Fitting a nanobody to the PH domain of mouse Rho guanine nucleotide exchange factor 6

The chemical problem at this site was to cover hydrophobic and polar surfaces with a single set of loops. On the PH domain of mouse Rho guanine nucleotide exchange factor 6, strands rich in aliphatic and aromatic side chains lay beside a helix carrying acidic and amide groups. Burying nonpolar surface is generally favorable, whereas a buried polar group needs a partner to replace its water.

The target sequence was: DIKTLGNVIFMSQVVMQHGACEEKEERYFLLFSSVLIMLSASPRMSGFMYQGKIPIAGMVVNRLDEIEGSDCMFEITGSTVERIVVHCNNNQDFQEWMEQLNRLTK

The starting nanobody, 119 residues long, was: EVQLVESGGGLVQPGGSLTLSCAASGFAVRDNLMAWYRQAPGKKRELVAGIYASGNLRYMDSVKGRFTISRDNAKNSVYLQMNSLRAEDTAVYYCATLRMDGGRWYMVWGQGTLVTVSS

Backbone model:
Amino acid sequence: DIKTLGNVIFMSQVVMQHGACEEKEERYFLLFSSVLIMLSASPRMSGFMYQGKIPIAGMVVNRLDEIEGSDCMFEITGSTVERIVVHCNNNQDFQEWMEQLNRLTK
Amino acid sequence: EVQLVESGGGLVQPGGSLTLSCAASGFAVRDNLMAWYRQAPGKKRELVAGIYASGNLRYMDSVKGRFTISRDNAKNSVYLQMNSLRAEDTAVYYCATLRMDGGRWYMVWGQGTLVTVSS
Repeated sequence: DIKTLGNVIFMSQVVMQHGACEEKEERYFLLFSSVLIMLSASPRMSGFMYQGKIPIAGMVVNRLDEIEGSDCMFEITGSTVERIVVHCNNNQDFQEWMEQLNRLTK
Repeated sequence: EVQLVESGGGLVQPGGSLTLSCAASGFAVRDNLMAWYRQAPGKKRELVAGIYASGNLRYMDSVKGRFTISRDNAKNSVYLQMNSLRAEDTAVYYCATLRMDGGRWYMVWGQGTLVTVSS
């Protein structure tokens, strides 16, 4: 229910990888204060398909940009989700994700 | 019914300025992510600028320092001030917001307003 989620804090397109899987998947991440919603584009330009959610409670976020070859990347782990590696399209998105996720998780 | 109506487009010379307006109805801009997108012929629609309910702002790299997004909650409107316009800014500009209805997320778009930057 959109009413219980509050306002969208930040949204951007990302490429993500699950666990040890090397496949990269394009997603739109929508950040709310209590949850991160993951969407993919539908064939119609105006729609999205729901792919999952990750609760902010218990979420652990680590930046990976200090590792050579991992620019604009971070990971999400925690008790409710397998490790997800997130590739941002650009540094501006990366910095915003780090700022907002660190604020919400710490 | 949610509705977005853009205005303010036109023809302008390189280096010129325009202000685009987006009048919203059916929801409050203060509570919602509002964005400007643009689409040039033969190209994909791309995000230009966004303003979140919090007041946080977002700009694509190529428009930073030249474009300013703002909102007027009393008039339920969003604006895009475009300065130092370049030929590559030529596009149809769309106001947009994100909605969730019937368990689905989707963008609501206005009809668009054409901006042409040409000497």

Residues were numbered sequentially along each chain, without an antibody numbering scheme. Nothing was measured in a laboratory, and every structure and effect was a computed prediction. Each variant was made from the best design so far and compared with it, and only improvements were carried forward.

The first mutation, M100F, replaced a methionine in the binder's CDR3 loop that rested against target Asp1 and Ile2. Engineered into the starting design, it was predicted to tighten binding greatly, and it was kept. Phe100 touched only Ile2, while binder Trp105 gained a contact with target Ile37. A rigid ring may have suited this spot better than a flexible chain, although the contacts hardly explained so large a gain.

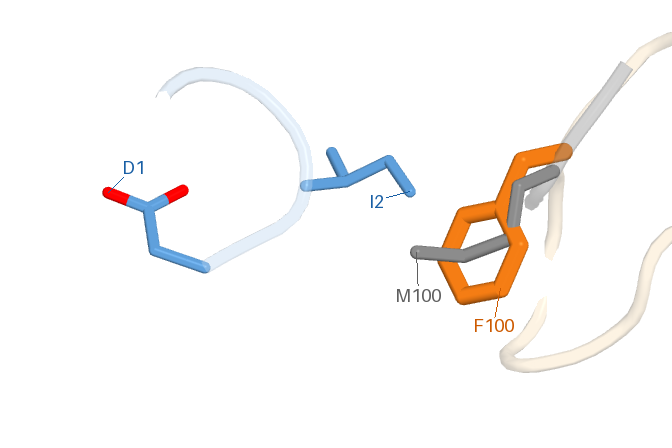
M100F is shown with the old side chain in gray, the new one in orange, and target Asp1 and Ile2 in blue. Only one of the repeated predictions is pictured each time, with dashes for its possible hydrogen bonds; the description keeps to bonds found in a majority of the models.

W105I changed the CDR3 tryptophan that lay against target Ile2, Leu30, Ile37, Leu39 and Phe48 and shared a backbone hydrogen bond with Phe48. Applied to the best design so far, it disfavored predicted binding. Ile105 kept the hydrogen bond but lost Leu30 and Ile37. Binder Phe100 now reached target Leu30 and Phe32, apparently without making up for the smaller side chain.

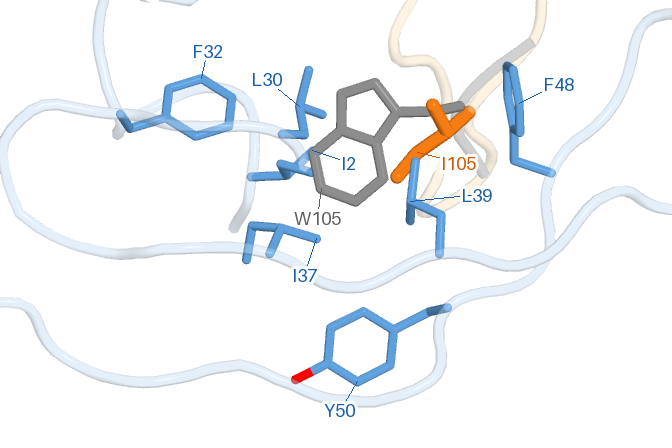
W105I is shown among target Ile2, Leu30, Phe32, Ile37, Leu39 and Phe48.

W105F put a smaller aromatic ring in place of the same tryptophan on that hydrophobic patch. It was predicted to be detrimental to binding. Phe105 retained all the contacts and added target Phe32, so lost partners could not explain the result. Perhaps the broader indole covered the patch more snugly than either replacement.

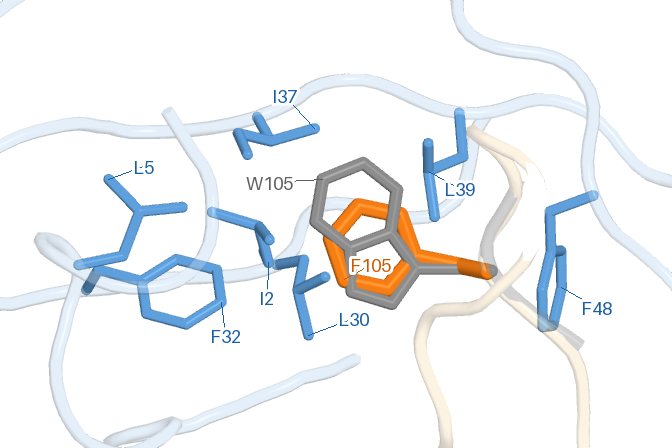
W105F is shown with target Ile2, Leu30, Phe32, Ile37, Leu39 and Phe48.

A53G removed the CDR2 methyl group that sat against target Asn7. The mutation loosened modelled binding. Gly53 only grazed target Asn7 and Val8, and binder Trp105 lost target Ile37. The cost may have come from reduced packing or from glycine's greater backbone freedom.

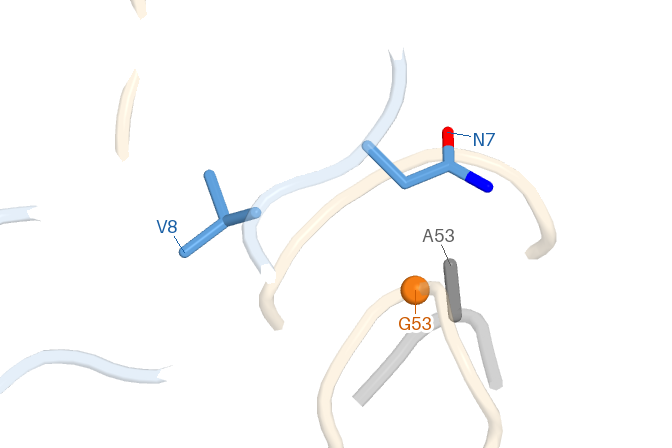
A53G is shown beside target Asn7 and Val8.

F100Y added a hydroxyl to the CDR3 ring that contacted target Ile2. The variant was computed to be about binding-neutral, so Phe100 stayed. Tyr100 still met Ile2, and its hydroxyl seemed to add nothing useful. Binder Trp105 again lost target Ile37, suggesting that this contact mattered little.

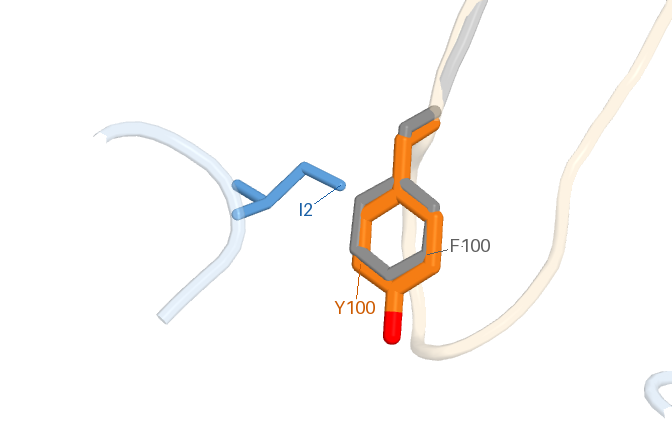
F100Y is shown next to target Ile2.

R104V replaced a CDR3 arginine that only brushed target Ser42, Met45, Ser46, Gly47 and Phe48. It was predicted to be roughly neutral for binding and was not kept. Val104 had just a glancing contact with Phe48, which suggested that the arginine's charge and reach had contributed little.

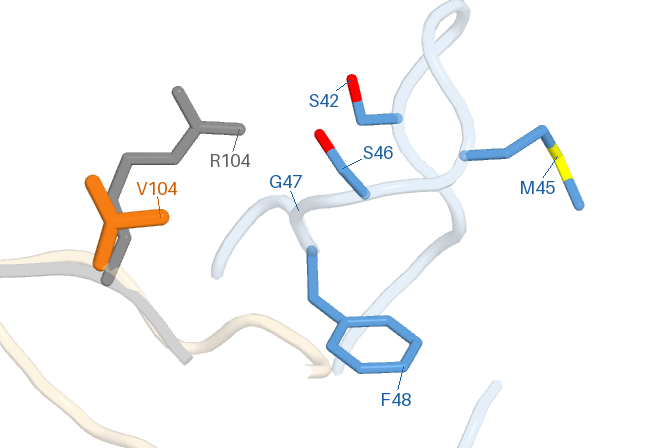
R104V is shown near target Ser42, Met45, Ser46, Gly47 and Phe48.

R104F exchanged that same loosely engaged arginine for an aromatic residue. The mutation left predicted binding about the same, and Arg104 remained. Phe104 merely skimmed target Phe48, and binder Trp105 lost target Ile37. Extra hydrophobic surface probably earned nothing because little of it was buried.

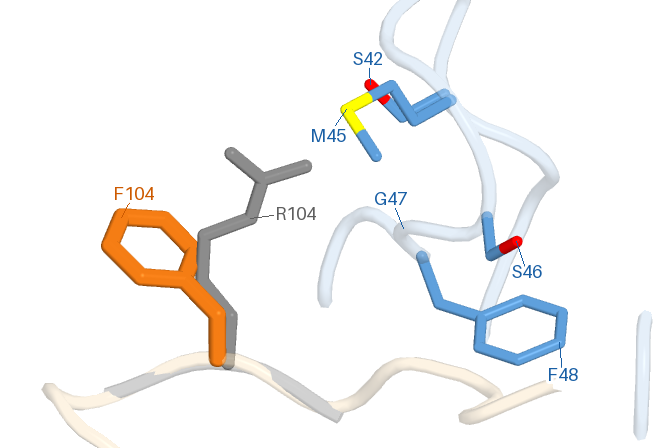
R104F is shown with target Ser42 and Met45 through Phe48.

N56L altered a CDR2 asparagine that made only faint contact with target Glu96 and Gln100. It favored computed binding, and this variant became the best design so far. Leu56 settled against Glu96, although binder Trp105 lost target Ile37. Glutamate has methylene groups beneath its charged tip, and these plausibly gave leucine a surface to lie on.

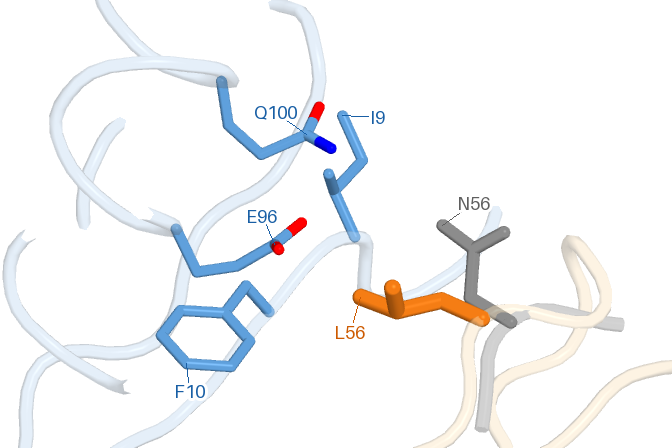
N56L is shown with target Ile9, Phe10, Glu96 and Gln100.

R58Q replaced a CDR2 arginine that leaned on target Phe10 and formed a salt bridge with Asp93. It was predicted to be beneficial for binding and was carried forward. Gln58 gave up the salt bridge, kept Phe10 and hydrogen-bonded to the backbone of target Met11. Binder framework residue Lys64 also gained packing and a hydrogen bond with target Gln92. These interactions seemed to outweigh the ion pair, a kind of contact often worth little when exposed to water.

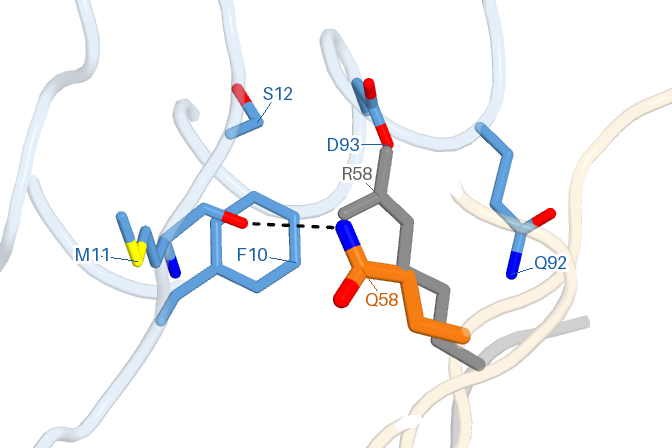
R58Q is shown with target Phe10, Met11, Ser12, Gln92 and Asp93.

L56G removed the leucine side chain, which by then touched target Phe10 as well as Glu96. Engineered into the best design so far, it loosened predicted binding greatly. Gly56 made no lasting contact with the target, and added loop flexibility may have compounded the lost packing.

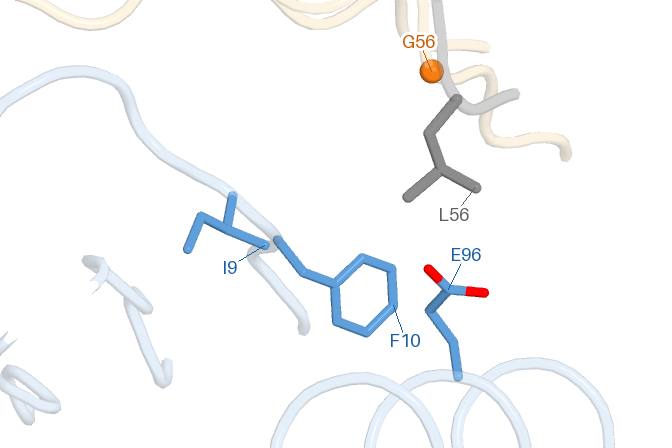
L56G is shown beside target Ile9, Phe10 and Glu96.

Y52P changed the CDR2 tyrosine that lay along target Val8, Ile9 and Phe10 and hydrogen-bonded to the Met11 backbone. It strongly disfavored modelled binding. The variant could not be placed reliably on the target, so its contacts were unknown. Proline lacked the aromatic ring and hydroxyl, and may also have distorted the binder's backbone.

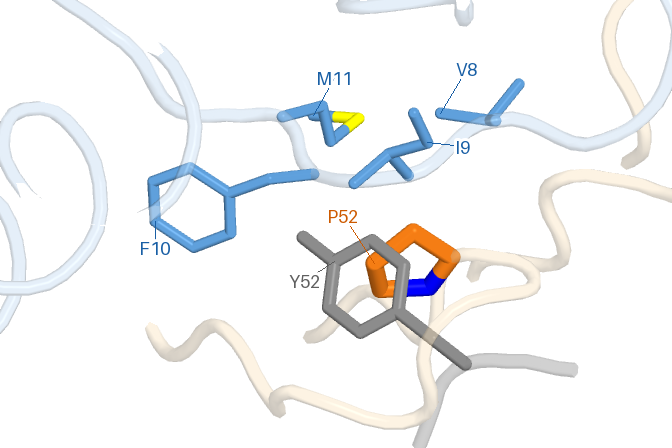
Y52P is shown with target Val8, Ile9, Phe10 and Met11.

Y52M substituted a flexible hydrophobic chain for the same tyrosine beside target Val8 through Met11. It was predicted to be highly detrimental to binding. No dependable arrangement of the complex emerged, and the outcome suggested that hydrophobicity alone was insufficient here.

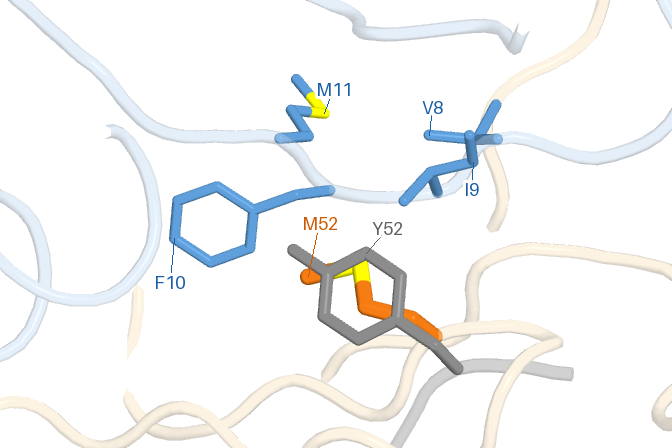
Y52M is shown alongside target Val8 through Met11.

Y52V put a short, branched residue where the tyrosine met that stretch of the target. The mutation sharply weakened computed binding, and Tyr52 stayed. The binder's placement was again uncertain. Together, these replacements pointed to a need for the ring, the hydrogen bond or both, without separating them.

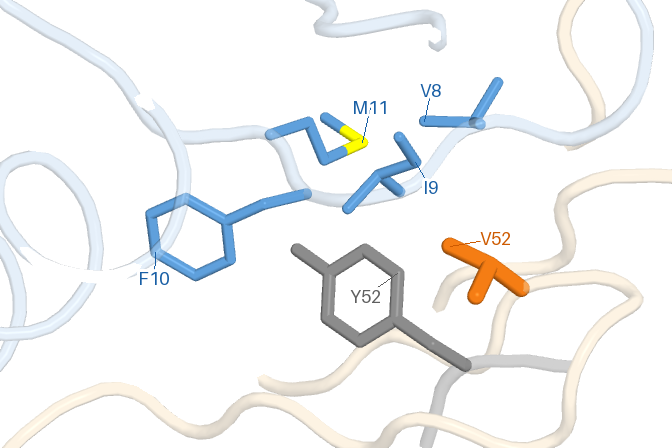
Y52V is shown near target Val8, Ile9, Phe10 and Met11.

L56N restored the starting asparagine in place of the leucine touching target Phe10 and Glu96, now with binder Gln58 present. It disfavored predicted binding. Asn56 only brushed target Glu96 and Gln100, supporting the inference that leucine's packing helped with either arginine or glutamine at position 58.

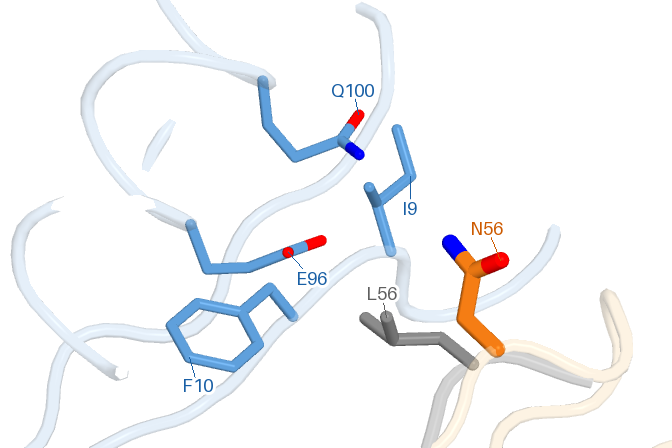
L56N is shown with target Ile9, Phe10, Glu96 and Gln100.

A53V enlarged the CDR2 alanine that contacted target Asn7. It was predicted to be about neutral for binding and was not adopted. Val53 still met Asn7, while Leu33 in the binder's CDR1 lost its contact with target Met11. Taken with the glycine variant, this suggested that a methyl group was enough.

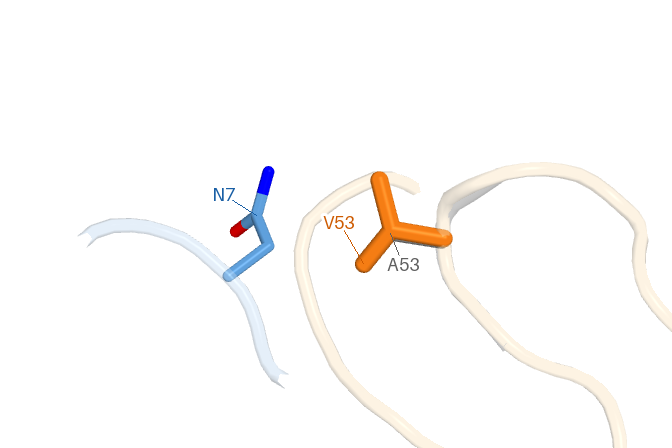
A53V is shown next to target Asn7.

Q58Y replaced the glutamine that touched target Phe10 and bonded to the Met11 backbone. The mutation loosened modelled binding. Tyr58 lost both interactions and lay against target Gln92, where binder Lys64 lost its packing. The bulky ring probably could not reproduce glutamine's geometry and may have crowded the lysine.

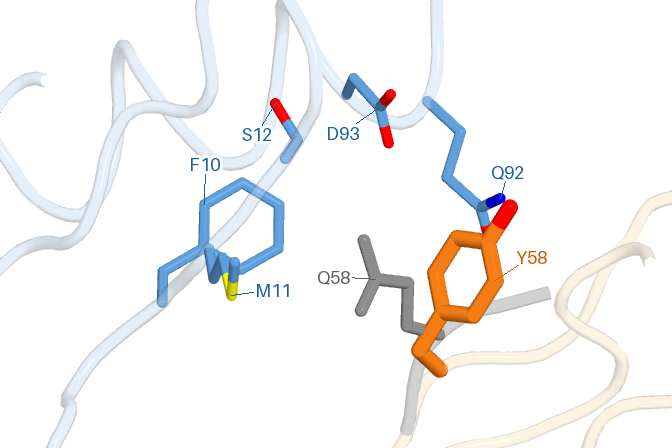
Q58Y is shown with target Phe10, Met11, Ser12, Gln92 and Asp93.

The best design overall combined M100F, N56L and R58Q. It was predicted to bind far better than the start, and its interface was modelled with confidence.

Its sequence was: EVQLVESGGGLVQPGGSLTLSCAASGFAVRDNLMAWYRQAPGKKRELVAGIYASGLLQYMDSVKGRFTISRDNAKNSVYLQMNSLRAEDTAVYYCATLRFDGGRWYMVWGQGTLVTVSS

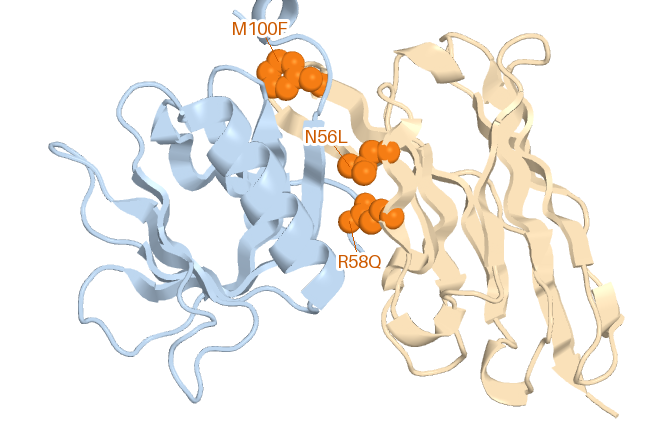
The final complex is shown with the target in pale blue, the binder in pale orange, and side chains that differ from the start as orange spheres.

In CDR3, the predictions favored aromatic side chains: phenylalanine or tyrosine at 100 against target Ile2, and tryptophan at 105 over target Ile2, Leu30, Phe32, Leu39 and Phe48. Binder Leu98 and Met107 shared that patch but were never varied. In CDR2, they favored Tyr52 and Gln58, each pairing contact with target Phe10 with a hydrogen bond to the Met11 backbone, along with leucine at 56 against target Phe10 and Glu96, and alanine or valine at 53 against target Asn7.

The predictions were indifferent to the mutations tried at binder position 104. They argued against replacing Tyr52, shrinking Trp105, placing glycine at 53 or 56, returning to asparagine at 56, or using tyrosine or arginine at 58, even though arginine offered a salt bridge.